# Shaping a nanobody against TusB/DsrH

The target is the sulfur relay protein TusB/DsrH from Methylococcales: MLHLVFQSPIETAILERSDSGDVIVFLENSVLRILQKGALSDSLSRQLTTNRLCVLSDDISVRGIMAEELVKGIEVIDYAELVDLTIKNTVIQSWC

The starting binder is a nanobody: DVQLVESGGGLVQPGGSLRLSCAASGDITYILYMGWYRQAPGKQRELVATIFSRDYILYADSVKGRFTISRDNAKNTVYLQMNSLRPEDTAVYYCNALVRTSDGRYKQYWGQGTLVTVSS

This is the structural model for those sequences.
């Protein structure tokens, strides 16, 4: 299952409810919640053991976030990779 | 539900041009992206071009500089201007969109395809 996460307030609930083998893509303001120094860093590290976590490059770039500031193991993807994920996953949940 | 309807395919000589159109209608609250894929006989479907709601545009390397994608948001319509066509561009071209429907979920939609044949 693919999860598209746009907003900061709901990503904690998503991390608690995602199943093993899911792909989670952080978009827009939710990218502020995936920083190494942030409150969710331990939860995100645990999720990376069973799930693939991604962030759109454009969304971190426009917010001045560098890839090394993110929780280790989160993949930085581009728009082409985002399109590919949306095609390969028949069930897509959005979180606003 | 959502429907994508393509038009503009046909037979054209090498070096020629065609313009494809795709209109989306139905249960649409938002379109994250629209674009085009193509499939030649015996080959896998491949991305040609995609335009995002944020006006970010992707092209396959094989079509860069020859094809131009554009959109009319008022009509939920995307266009593909194909210039300097080559025989290897011969394929069925499929419109594709990622659409948010009234249930709040994103779903993939595909048109039925339009044939483009580039042959002398």
């Amino acid at each position: 299952m693919l999860h598209l996460v746009f907003q900061s307030p709901i990503e904690t609930a998503i991390l608690e409810r995602s199943d093993s083998g899911d792909v989670i893509v952080f978009l827009e303001n939710s990218v502020l919640r995936i920083l190494q120094k942030g409150a969710l860093s331990d939860s995100l590290s645990r999720q990376l053991t069973t799930n693939r976590l991604c962030v759109l490059s454009d969304d971190i770039s426009v917010r001045g976030i560098m890839a090394e500031e993110l929780v280790k193991g989160i993949e930085v993807i581009d728009y082409a990779e985002l399109v590919d994920l949306t095609i390969k996953n028949t069930v897509i949940q959005s979180w606003c | 539900d959502v429907q994508l309807v393509e038009s503009g395919g046909g037979l054209v000589q090498p070096g020629g041009s065609l313009r494809l159109s795709c209109a989306a209608s139905g249960d649409i609250t938002y379109i994250l992206y629209m674009g085009w894929y193509r499939q030649a006989p015996g080959k896998q479907r491949e991305l040609v071009a995609t335009i995002f709601s944020r006006d970010y545009i992707l092209y396959a390397d094989s079509v860069k500089g020859r094809f131009t994608i554009s959109r009319d948001n008022a009509k939920n319509t995307v266009y593909l201007q194909m210039n300097s066509l080559r025989p290897e561009d011969t394929a069925v071209y499929y419109c594709n969109a990622l659409v948010r429907t009234s249930d709040g979920r994103y779903k993939q939609y595909w048109g039925q395809g339009t044939l483009v044949t580039v042959s002398s």

The site has two main parts. A target helix carrying Y79, A80, V83, T86 and I87 meets residues from all three of the nanobody's CDR loops. Beside it, a target strand running from V91 to S94, along with nearby F6, meets CDR3. Numbering is sequential along each chain and follows no antibody scheme.

All structures here are predicted, and every effect comes from a computed interface score, with nothing measured. Each design is made from, and compared with, the best one so far, called the template.

## CDR2 and CDR3 across the site

What does F52R+R105P do? It makes a poorer predicted binder. In CDR2, F52 packs against target Y79 and V83. Arginine keeps Y79 and forms salt bridges with target E28 and D59, but it gives up V83, and binder R54 loses its own bridge to D59. In CDR3, proline drops the hydrogen bond from R105 to target Q93. Either change could be responsible.

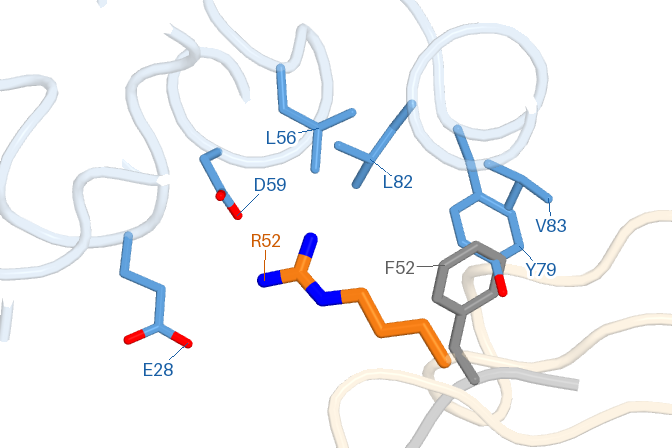
F52R near target E28, D59, Y79 and V83, with the old side chain gray, the new one orange and target residues blue. These views use one predicted model apiece and draw its polar contacts as dashes; the description keeps to bonds found in a majority of the models.

How does L58I fare? It scores about the same, so the template stays. Both side chains rest on target Y79 and A80 from CDR2, which suggests that this patch accepts either hydrocarbon shape.

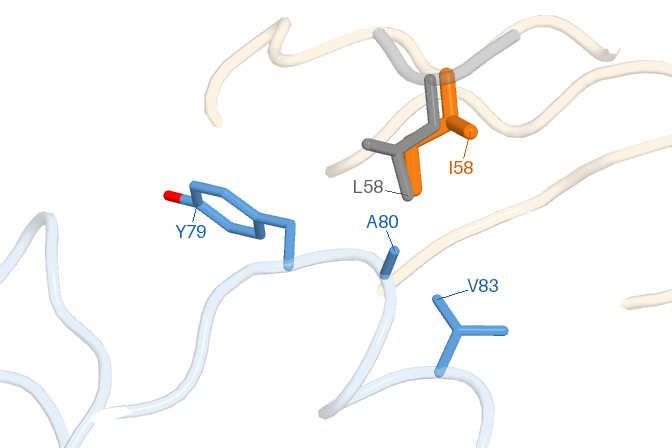
L58I beside target Y79, A80 and V83.

What happens with Y106G? Computed binding goes down. The CDR3 tyrosine lies against target F6, I92 and S94, and glycine has no side chain to cover them. A backbone hydrogen bond to target I92 appears, and binder R100 reaches target C96, but these apparently cannot replace the ring.

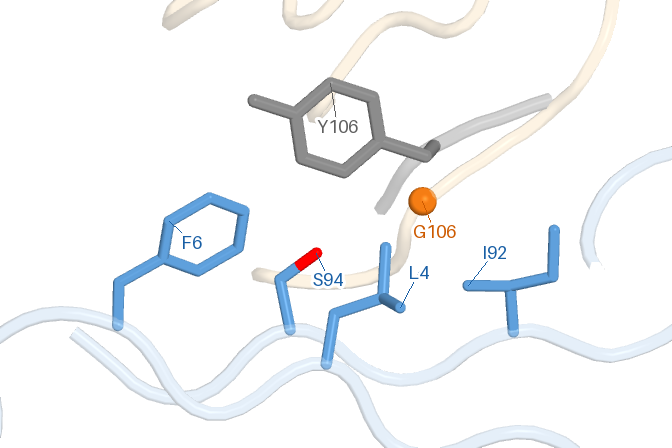
Y106G with target L4, F6, I92 and S94.

And T50P+Q108T? The pair is inferior by the score. CDR2 position 50 only grazes target V83 before and after, though proline may strain the backbone. In CDR3, Q108 packs against target T86 and I87 and hydrogen bonds to both the side chain and backbone of T86. The shorter threonine keeps only the backbone bond. The two effects cannot be separated.

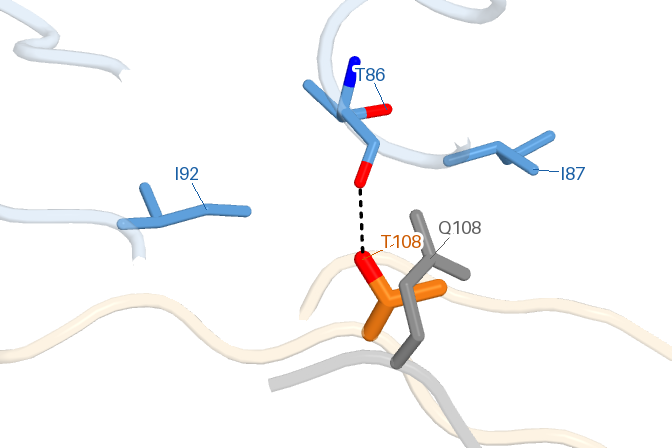
Q108T next to target T86, I87 and I92.

What comes of L58K? Computed binding falls sharply, and the model cannot place the nanobody reliably. Since isoleucine is tolerated here, the likely problem is putting a charge on the nonpolar patch at target Y79 and A80.

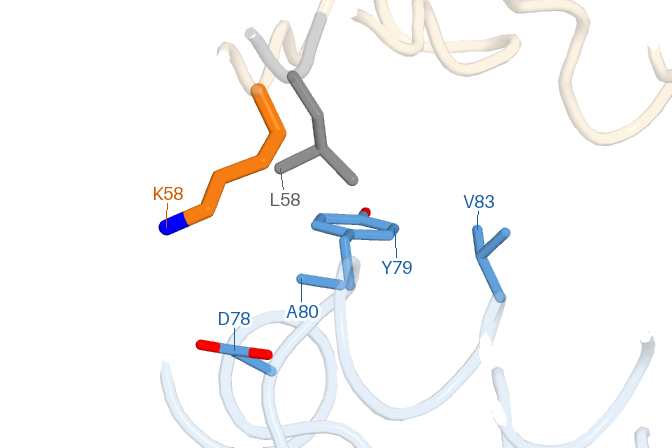
L58K near target D78, Y79, A80 and V83.

Where does F52W leave the design? It is a poorer predicted binder. Tryptophan keeps target Y79 and V83 and adds L82, but binder Y33, L98 and Y106 lose their packing against target V83, T86 and I92, respectively. The larger ring seems to gain locally while unsettling the wider fit.

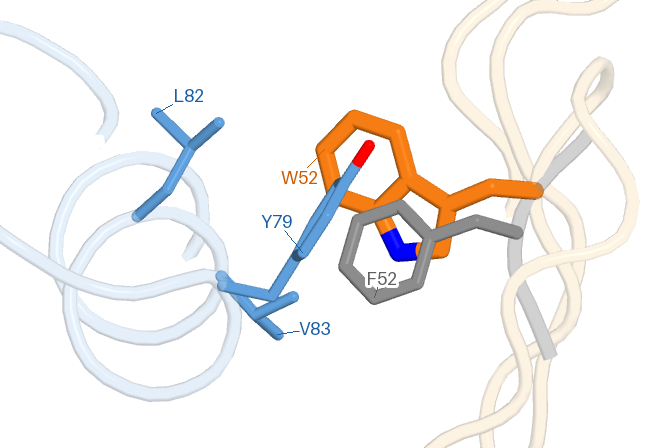
F52W against target Y79, L82 and V83.

## The target strand and the edge near D59

What is the effect of T101L+R105F? Computed binding goes up, and this design becomes the template. CDR3 position 101 has no lasting target contact in either form. At 105, a hydrogen bond to target Q93 gives way to a ring lying across V91 and Q93, while neighbouring binder Y106 gains target L4. Better nonpolar coverage of the strand is a plausible reason, although neither change is tested alone.

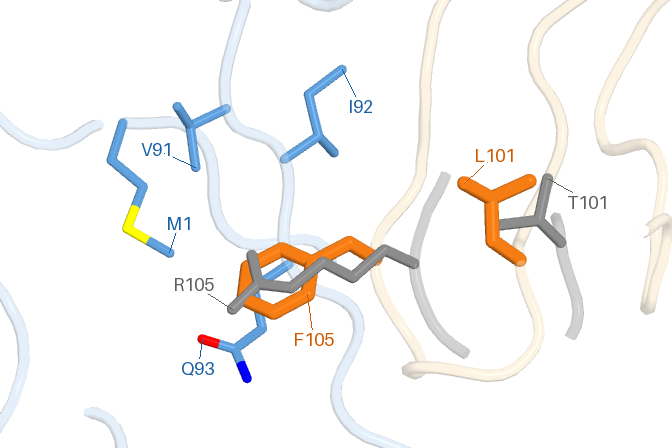
R105F and T101L, shown with target M1, V91, I92 and Q93.

How about R54N? It is superior by the score and is carried forward. In the template, this CDR2 arginine makes a salt bridge with target D59 and a hydrogen bond to Y79. Asparagine keeps only the hydrogen bond, so the contacts do not explain the gain. A salt bridge may be worth little when it costs both bound water and the freedom of a long side chain.

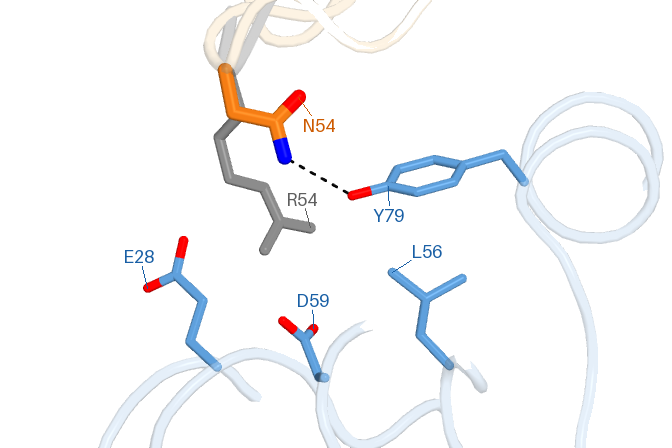
R54N near target E28, D59 and Y79.

## Ring and hydrocarbon positions in the loops

What does Y56S+Y106R bring? A far poorer predicted binder, with no dependable binding geometry. Two rings go at once: CDR2's Y56, which rests on target Y79, and Y106, which covers target L4, F6, I92 and S94. Serine is probably too small and arginine too polar to stand in, but their shares of the loss are unknown.

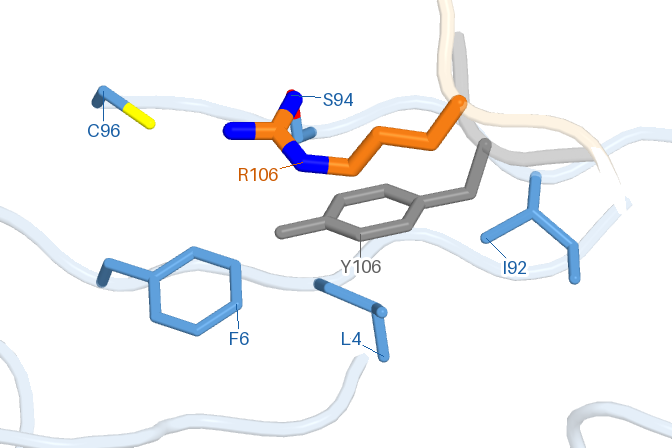
Y106R laid onto the earlier design's pose, with target L4, F6, I92 and S94.

How does L32I turn out? Computed binding drops steeply, and the predicted complex becomes uncertain. In CDR1, L32 packs against target F6. Isoleucine branches closer to the backbone, which might spoil that fit or the loop's shape, though one contact hardly explains so large an effect.

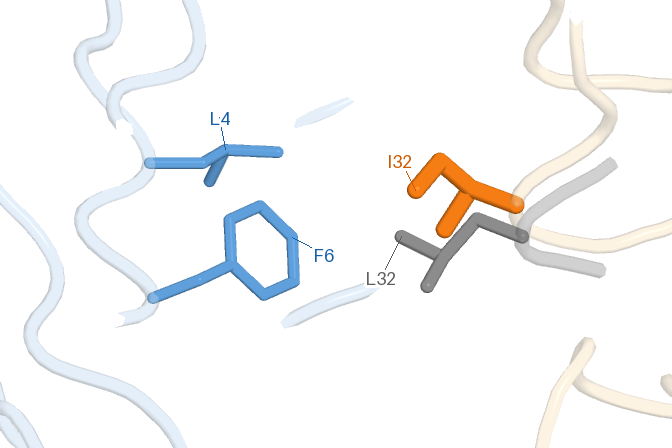
L32I beside target L4 and F6.

What about Y106F? It is a better predicted binder and becomes the new template. Phenylalanine keeps the packing against target L4, F6, I92 and S94, as well as the backbone hydrogen bond with I92. Only the hydroxyl is gone. The contacts show no difference, but a largely nonpolar surface may prefer a ring with no polar group to bury.

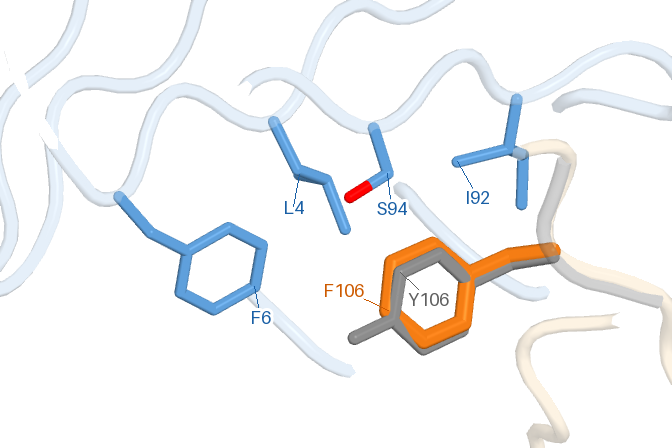
Y106F against target L4, F6, I92 and S94.

## Loop surfaces and the helix around T86

What follows from Y30S+I57R? The score is essentially level, and the template is kept. Neither position, in CDR1 and CDR2 respectively, holds a consistent target contact before or after. Binder L58 loses its packing against target Y79 at no clear cost.

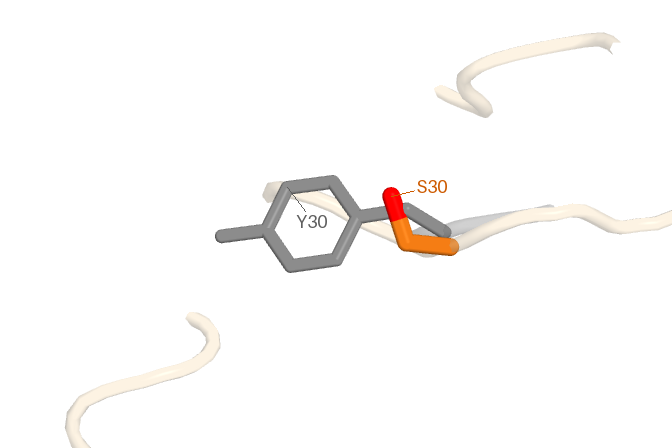
Y30S, with no target residue close enough to draw.

How does L98Y compare? It is far inferior by the score. L98 in CDR3 sits against target T86, and tyrosine extends further, to L4 and I92. Meanwhile binder G104 loses its backbone hydrogen bonds to target Q93 and S94, and binder F105 loses target V91. The added bulk appears to push CDR3 away from the strand.

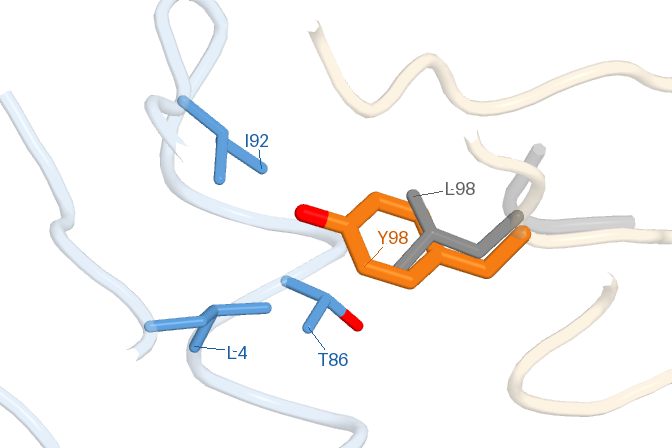
L98Y among target L4, T86 and I92.

And Y56R+F106R? Computed binding goes down a long way, leaving no trustworthy pose. Charged side chains replace both the ring on target Y79 and the ring over target L4, F6 and I92. This echoes Y56S+Y106R and fits a preference for rings, but again neither position is isolated.

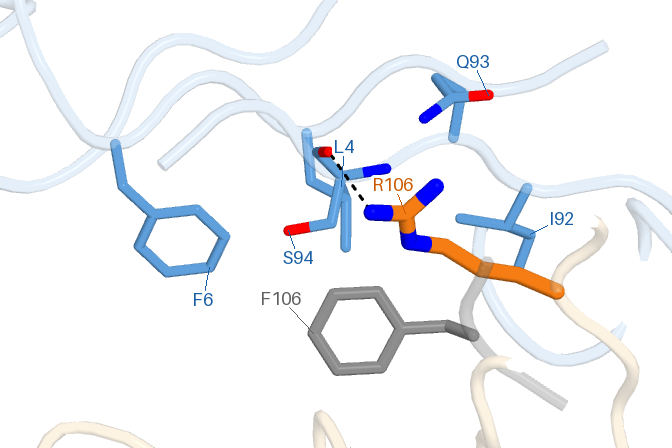
F106R near target L4, F6, I92 and S94.

What does L98V do? It gives a poorer predicted binder. Valine still touches target T86, but binder G104 loses its hydrogen bond to target Q93, and binder Q108 shifts from the backbone of target T86 to I87. With both a larger and a smaller residue scoring lower, leucine seems to be the size that keeps CDR3 seated.

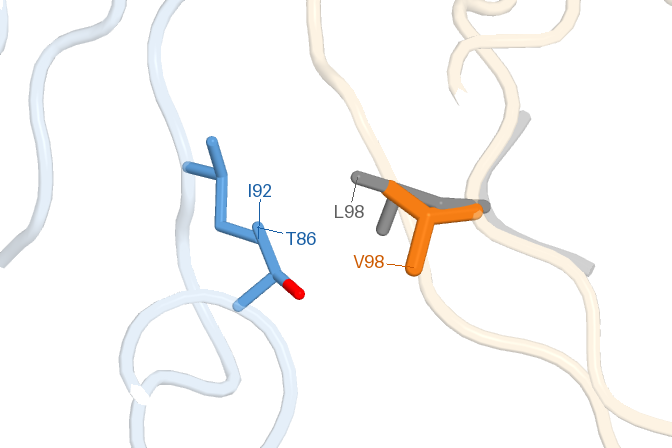
L98V next to target T86 and I92.

What does I57R do by itself? Computed binding stays about where it is, and the change is not adopted. Neither side chain engages the target steadily, which probably explains why a charge is tolerated here but not next door at binder position 58.

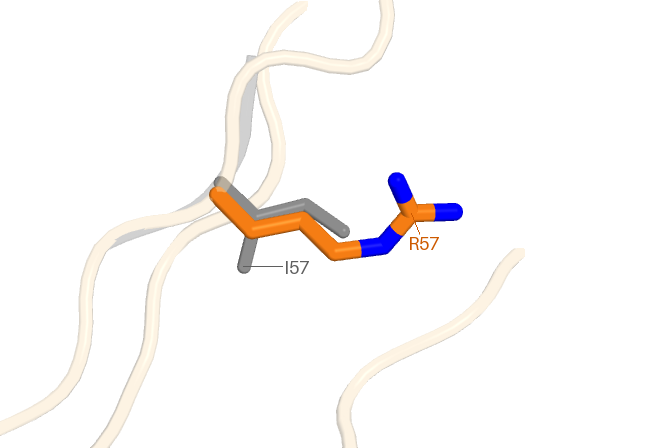
I57R, with no target residue near enough to show.

## What this target wants

The best design carries R54N+T101L+R105F+Y106F. It is a far better predicted binder than the start, and its interface is modelled with confidence.

Its sequence is: DVQLVESGGGLVQPGGSLRLSCAASGDITYILYMGWYRQAPGKQRELVATIFSNDYILYADSVKGRFTISRDNAKNTVYLQMNSLRPEDTAVYYCNALVRLSDGFFKQYWGQGTLVTVSS

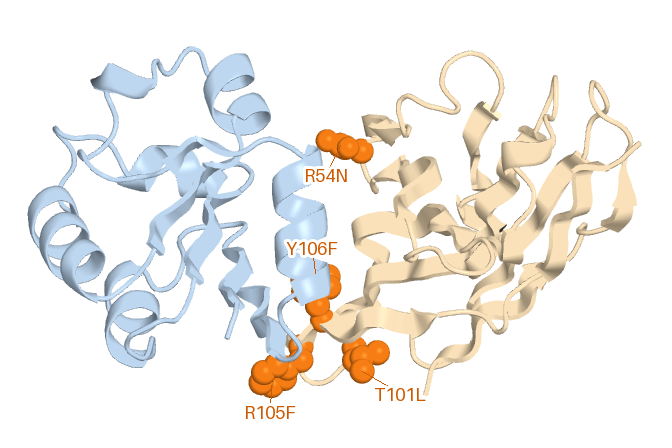
The final complex, with the target pale blue, the binder pale orange and side chains that differ from the start as orange spheres.

Along the target strand, the predictions favor nonpolar rings on a well-seated CDR3. Binder F106 covers target L4, F6, I92 and S94 and does better than tyrosine, which in turn beats glycine. Binder F105 lies over target V91 and Q93, though its benefit is seen only together with T101L. Backbone hydrogen bonds from binder G104 and F106 tie the loop to the strand, and nearby target F6 prefers leucine to isoleucine at binder position 32.

Along the target helix, the predictions favor closely matched sizes: phenylalanine at binder position 52, leucine at 98, and leucine or isoleucine at 58. Small, neutral N54 is preferred to arginine beside target Y79. Binder Y33, Y56 and Q108 also contact the helix and are sensible to keep, though none is changed alone. Binder positions 30 and 57 appear forgiving.

The predictions argue against a lysine at binder position 58, extra bulk at 52 or 98, a smaller residue at 98, and replacing the rings at 56 and 106 together. A new contact or salt bridge is no guarantee of better computed binding, especially when it displaces contacts elsewhere.